# Designing a nanobody against an XRE-family helix-turn-helix domain

The target is the XRE-family helix-turn-helix domain of a DNA-binding transcriptional regulator from Bacillales.

Target sequence: MGTAIKGNVDRLLKEKGWTRYRLSKESGVSMTVIYSLDKKESGPTADTLVKMADALGSTVDALVR

Starting nanobody, numbered sequentially along the chain: QVQLVESGGGLVQPGGRLRLSCAASGFTFSDYVMQWYRQSPGTERELVAAISPSGSDTDYGDSVKGRFTISRDNAKTTVYLEMNSLKPEDTATYYCSAAYGLSSYWGRGTQVTVSS

Computed backbone of the complex, before any changes:
């Protein structure tokens, strides 16, 4: 379930004062991916996680745990 | 009070076209990413298309790329979904959504049925 990833991303966005749209712009990850992080299917790709983590100044580990 | 009211749904044959509209009120429309989602019974809601606050950036789900076009008119506080080359698998309830920060608003949905 992708709820842990969504929750961690949302927490980091709140800390930075960013919108999800800003994350899309800063990370280069598409809006459709950023707004679908809670899908029950597979989670985001490793490449997507790296891009989001880099933009948020965080780590892939912090996004997935 | 926030309202999102979808319209333009209906029954259409495969290969057909529809244009959905979502009239918005009660919030600063130009600050929001506008989105279309769809859902069929027994399935997860699927993000179909998104458009940035200014309208300069758009993105689409893989299943609709090249067939659907999202647009917005900030002066009329309305977002649109132009649906071409419709397929039976496009049959769903389509929802308009407005997102800012971590918050979102949702419309009640409009039914699209693609069947011969």
């Amino acid at each position: 379930m992708g709820t842990a990833i969504k929750g961690n991303v949302d927490r980091l966005l709140k800390e930075k004062g960013w919108t999800r749209y800003r994350l899309s712009k800063e990370s280069g990850v598409s809006m459709t991916v950023i707004y679908s992080l809670d899908k029950k299917e597979s989670g985001p790709t490793a490449d997507t996680l790296v891009k989001m983590a880099d933009a948020l100044g965080s780590t892939v580990d912090a996004l997935v745990r | 009070q926030v309202q999102l009211v979808e319209s333009g749904g209906g029954l259409v044959q495969p290969g057909g076209r529809l244009r959905l509209s979502c009239a918005a009120s009660g919030f600063t429309f130009s600050d929001y990413v506008m989105q279309w989602y769809r859902q069929s019974p027994g399935t997860e809601r699927e993000l179909v298309a998104a458009i940035s606050p200014s309208g300069s950036d758009t993105d689409y789900g893989d299943s609709v790329k090249g067939r659907f076009t999202i647009s917005r008119d900030n002066a009329k506080t309305t977002v649109y979904l132009e649906m071409n080359s419709l397929k039976p698998e496009d049959t769903a309830t389509y929802y308009c959504s407005a997102a800012y920060g971590l918050s979102s608003y949702w419309g009640r949905g409009t039914q699209v049925t693609v069947s011969s």

All structures and effects on binding described here are computed predictions, and none has been tested in the lab.

## Trial 1: D57->G

The binder's D57, in CDR2, forms a hydrogen bond with the target's Y21 and a salt bridge with its K25. Replacing it with glycine has a negative predicted effect. The variant cannot be placed on the target with confidence. Glycine has no side chain to supply either interaction, and its flexibility may also loosen the loop.

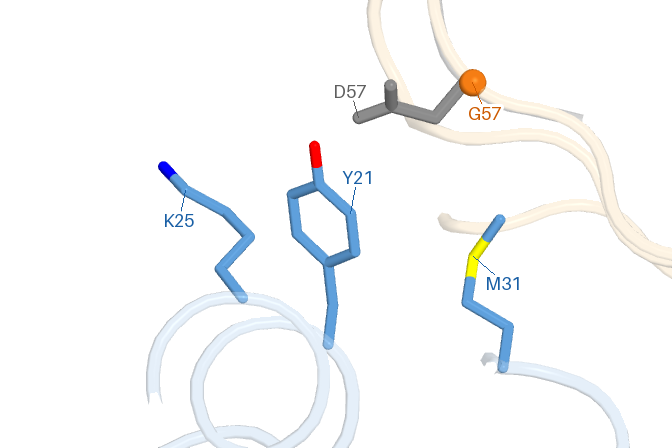
D57->G beside the target's Y21, K25 and M31, with the old side chain in gray, the new one in orange and target residues in blue. These views use one predicted model apiece and draw its polar contacts as dashes; only those that persist from model to model count as bonds in the text.

## Trial 2: S52->R

Also in CDR2, the binder's S52 rests against the target's Y21. With arginine here, the design ranks about the same, and the mutation is not kept. The nanobody is modeled in a different pose, where R52 only grazes the target's K16 and G17. Because the binder has moved, the tie says little about whether arginine fits the original site.

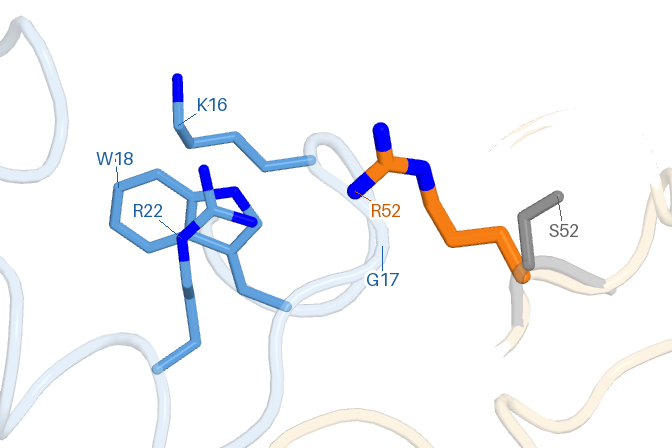
S52->R near the target's K16, G17, W18 and R22, with the old binder superimposed on the new pose.

## Trial 3: G101->P

G101, in the binder's CDR3, makes a backbone hydrogen bond to the target's R20. Proline at this position is expected to hurt binding, and no reliable pose emerges. Proline's ring restricts the backbone and removes its amide hydrogen, so it may keep the loop from adopting the shape that suits this surface.

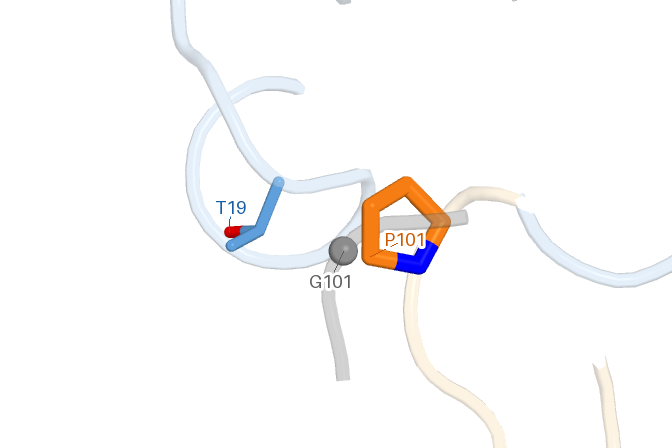
G101->P shown with the target's T19.

## Trial 4: V33->R

The binder's V33, in CDR1, touches the target's Y21 and Y35. Swapping it for arginine is predicted to diminish binding sharply. The model no longer settles on a convincing complex. A long, charged side chain is probably hard to accommodate where a compact hydrophobic one meets the tyrosine rings, and the target's nearby R20 could add repulsion.

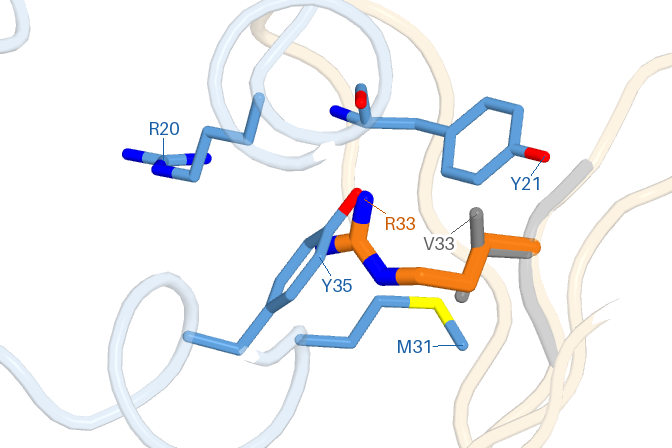
V33->R overlaid on the earlier design's pose, with the target's R20, Y21, M31 and Y35.

## Trial 5: S52->D

This trial gives aspartate to the binder's S52, the CDR2 residue lying against the target's Y21. The predicted effect is neutral, so serine stays. D52 keeps the contact with Y21 and adds a hydrogen bond to it, but the binder's D57 loses its own bond to that tyrosine. One aspartate seems simply to take over from the other.

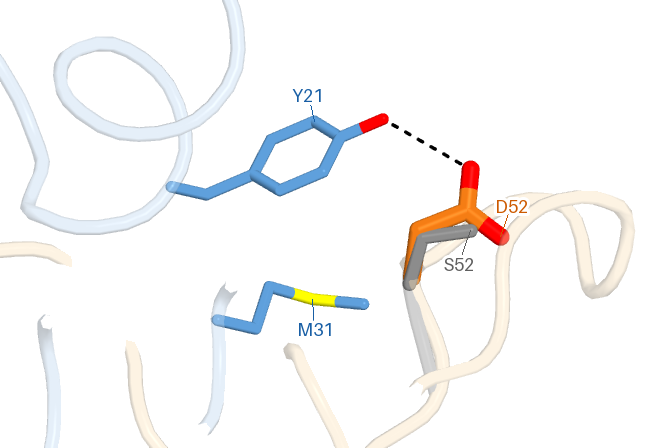
S52->D next to the target's Y21 and M31.

## Trial 6: D59->A

The binder's D59, in CDR2, lies against the target's M31 and T32. It hydrogen bonds to their backbone and to the side chains of S30 and T32. The alanine variant ranks worse, and its placement on the target is uncertain. Backbone amides at the start of a helix are good partners for a carboxylate, and alanine's methyl group cannot accept hydrogen bonds, which may explain the loss.

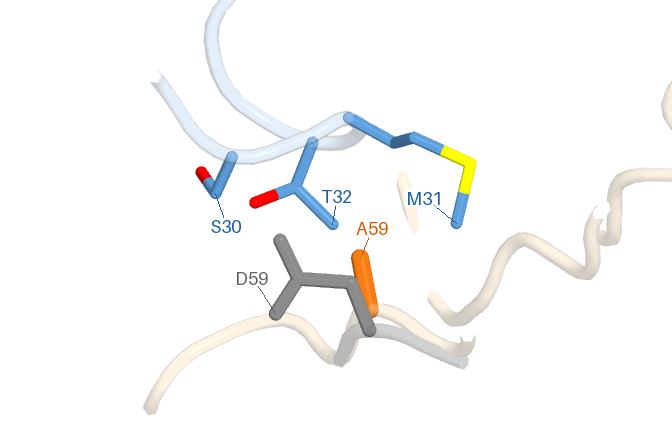
D59->A superimposed on the earlier design's pose, with the target's S30, M31 and T32.

## Trial 7: P53->L

P53, in the binder's CDR2, sits against the ring of the target's Y21. Leucine in its place is expected to hurt binding. There is no dependable pose to inspect, but hydrophobicity alone appears insufficient here. Proline may matter both as a compact partner for the ring and as a brace for the loop.

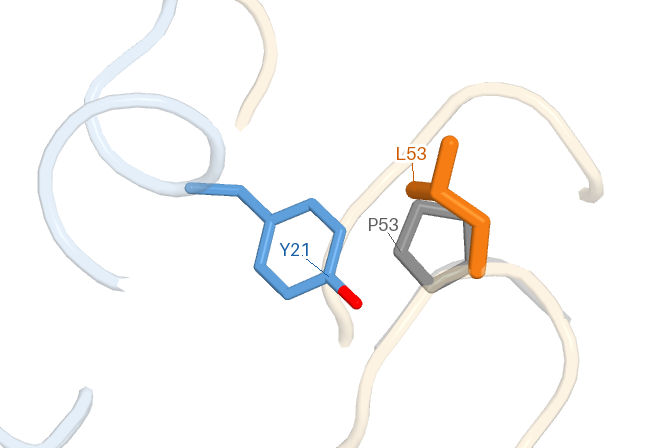
P53->L overlaid on the earlier design's pose, beside the target's Y21.

## Trial 8: Q35->I

The binder's Q35, at the end of CDR1, contacts the target's Y35. Changing it to isoleucine is predicted to boost binding, and this variant becomes the best design so far.

I35 meets the same tyrosine, and a nonpolar side chain probably suits the ring better than glutamine's amide does. The surrounding contacts shift too. In the binder's framework, Y37 gains a hydrogen bond to the backbone of the target's Y35, while E44 now touches the target's K39 and bonds to the backbone of E41. Meanwhile, the binder's D59 gives up its hydrogen bonds to S30 and T32, so those particular bonds appear dispensable.

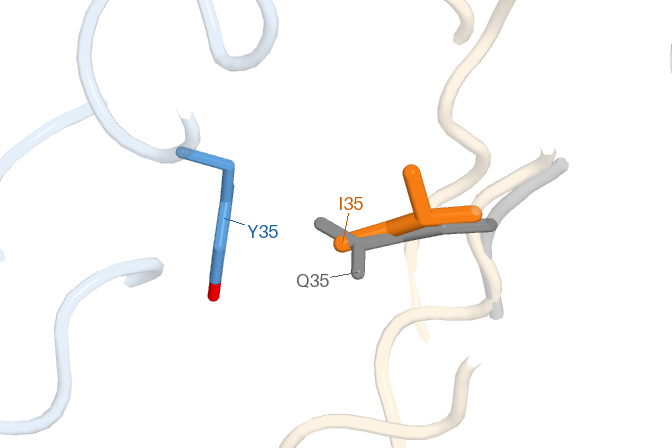
Q35->I beside the target's Y35.

## Trial 9: L102->D

In the best design so far, which now carries I35, the CDR3 residue L102 lies against the target's D10, L13 and R20. With aspartate here, the predicted effect is strongly negative. The variant finds no well-defined position on the target. It likely suffers both from losing a hydrophobic contact with L13 and from bringing a negative charge close to D10.

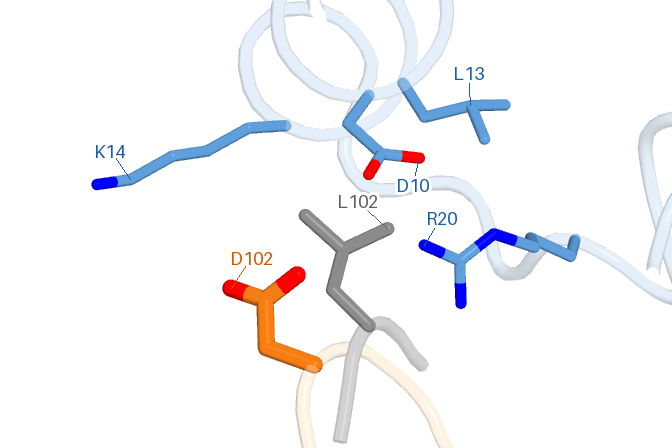
L102->D superimposed on the earlier design's pose, with the target's D10, L13, K14 and R20.

## Trial 10: L102->W

Next, tryptophan replaces the binder's L102 in the same patch of target residues D10, L13 and R20. This design ranks worse. W102 touches L13 and K14 but no longer D10 or R20, while the binder's Y100 picks up a contact with the target's T19. The broad ring may be too large to settle where leucine does, suggesting that shape matters here as well as hydrophobicity.

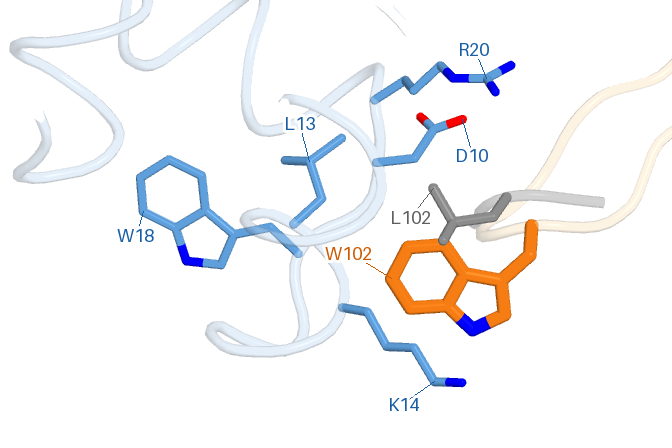
L102->W among the target's D10, L13, K14, W18 and R20.

## Trial 11: V33->F

The binder's V33, in contact with the target's Y21 and Y35, now becomes phenylalanine. The mutation is predicted to diminish binding.

F33 keeps both tyrosine contacts and also reaches the target's M31. Elsewhere, the binder's D57 gains contact with Y21, D59 with the backbone of T32, and L102 with K14. However, the framework residue E44 loses its interactions with the target's K39 and E41. The larger ring may nudge the nanobody enough to weaken that edge of the interface. Together with the arginine result, this points to limited room at position 33.

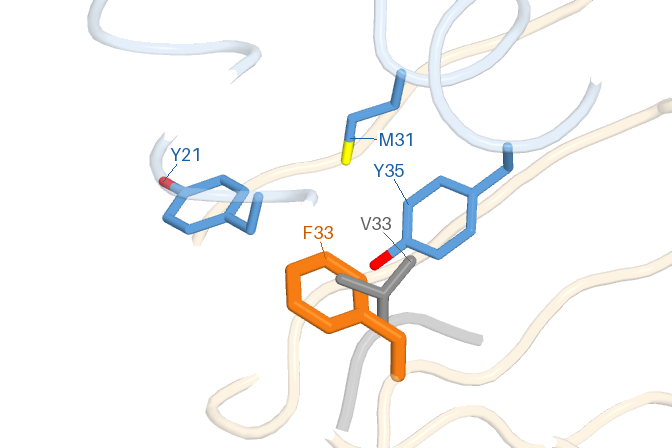
V33->F with the target's Y21, M31 and Y35.

## Trial 12: I35->R

Here arginine takes the place of the binder's I35, which rests on the target's Y35. The variant ranks far worse, and the model cannot dock it reliably. Arginine can pair with aromatic rings in other settings, but this spot probably lacks the space or the exposure to water that its long, charged side chain needs.

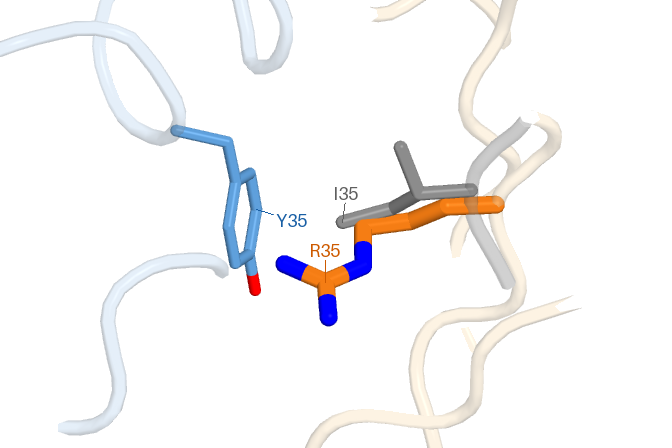
I35->R shown with the target's Y35.

## Trial 13: I35->L

Leucine, an isomer of isoleucine, is the next replacement for the binder's I35 opposite the target's Y35. Predicted binding is essentially unchanged, and isoleucine is retained. L35 makes the same contact with the tyrosine. Taken with glutamine and arginine, this suggests that the site favors a medium-sized aliphatic side chain, with little regard for where it branches.

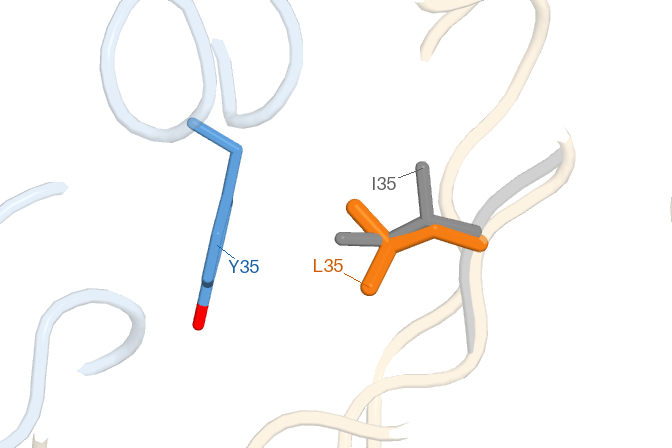
I35->L against the target's Y35.

## Trial 14: G101->A

In the current model, the binder's G101 only brushes the target's T19 and R20. An alanine here ranks level with the best design so far and is not carried forward. A101 makes the same faint contacts. The loop apparently does not need glycine's special flexibility, but a methyl group adds little to the interface.

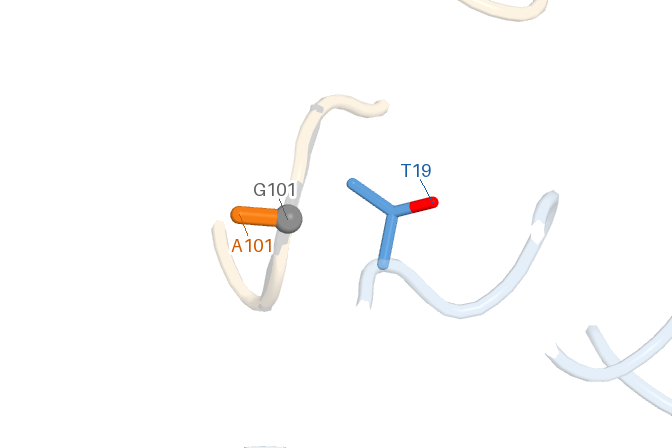
G101->A near the target's T19.

## Trial 15: D57->L

The binder's D57, which hydrogen bonds to the target's Y21 and pairs with K25, is changed to leucine. The predicted effect is negative. L57 loses both interactions and makes only glancing contact with the target's Y21 and M31. Since glycine and leucine each fall short, the likely requirement is the carboxylate and its attraction to K25.

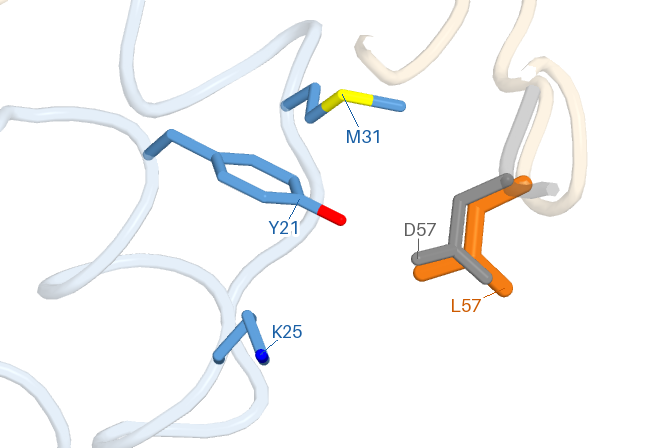
D57->L with the target's Y21, K25 and M31.

## Trial 16: A99->D

A99, in the binder's CDR3, touches the target's Y35. Aspartate at this position is expected to help binding, and it joins I35 in the best design so far.

D99 preserves the contact with Y35, adds a hydrogen bond to it and forms a salt bridge with the target's R20. The binder's L102 also gains contact with the target's K14. Placing a charge in an interface costs it some of its surrounding water, but here an opposite charge and a hydroxyl group seem well positioned to repay that cost.

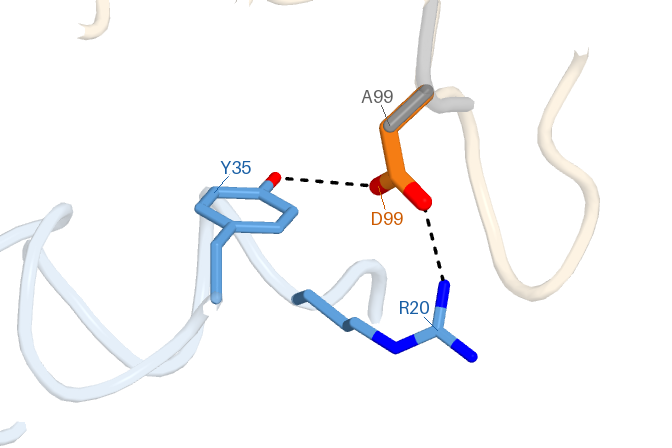
A99->D with the target's R20 and Y35.

## Trial 17: G101->Y

With I35 and D99 in place, the binder's G101 is modeled with a backbone hydrogen bond to the target's R20. Mutating it to tyrosine has a positive predicted effect, and the change is kept.

Y101 lies along the target's loop residues G17, W18 and T19. The bond to R20 is no longer seen, and the binder's L102 loses contact with L13, but the newly covered surface apparently outweighs both losses. Tyrosine reaches a patch that alanine is too short to cover, without constraining the backbone as proline does.

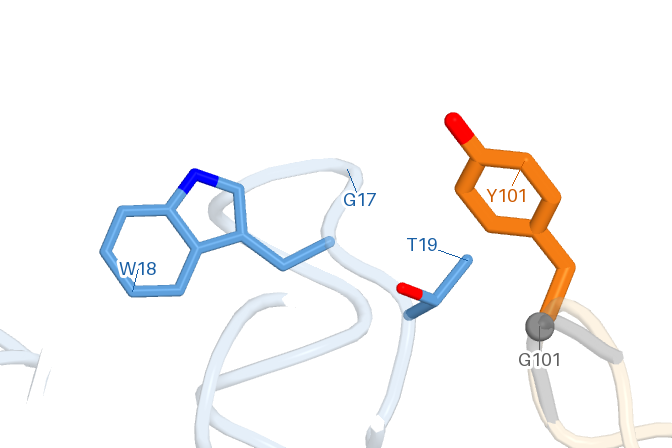
G101->Y alongside the target's G17, W18 and T19.

## The final design

The best design overall carries Q35->I/A99->D/G101->Y. It ranks far better than the starting nanobody, and its interface is predicted with confidence.

Final sequence: QVQLVESGGGLVQPGGRLRLSCAASGFTFSDYVMIWYRQSPGTERELVAAISPSGSDTDYGDSVKGRFTISRDNAKTTVYLEMNSLKPEDTATYYCSADYYLSSYWGRGTQVTVSS

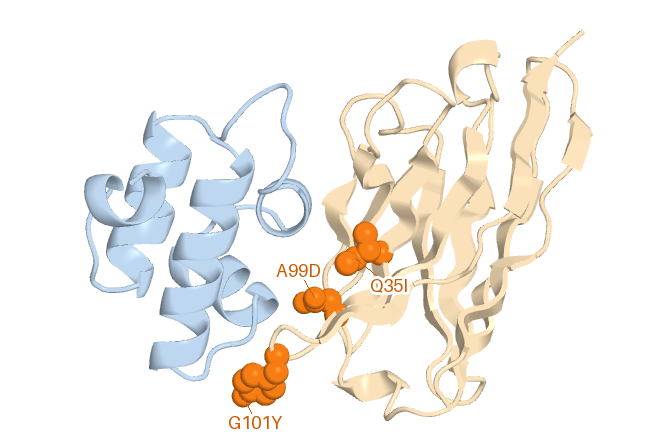
The whole final complex, with the target in pale blue, the binder in pale orange and the side chains that differ from the start as orange spheres.

## What this target wants from a binder

The predictions favor compact, nonpolar side chains against the target's Y21 and Y35. On the binder, that means valine at 33, isoleucine or leucine at 35, and proline at 53. Position 52 can take serine or aspartate beside Y21.

They also favor aspartates with well-placed partners. The binder's D99 pairs with the target's R20 and Y35, D57 with K25, and D59 with the backbone of M31. Further along CDR3, the preferred residues are tyrosine at 101, covering the target's G17 to T19, and leucine at 102, against D10, K14 and R20.

Other binder residues complete the modeled interface, although no trial tests them. A50 meets the target's M31 and Y100 meets T19. From the framework, Y37 and L47 contact the target's Y35, R45 forms a salt bridge with D38, and E44 lies along K39 to E41.

The predictions argue most strongly against arginine at binder positions 33 and 35 and aspartate at 102. They also disfavor large aromatic rings at 33 and 102, proline at 101, leucine at 53, and removing the carboxylate at 57 or 59.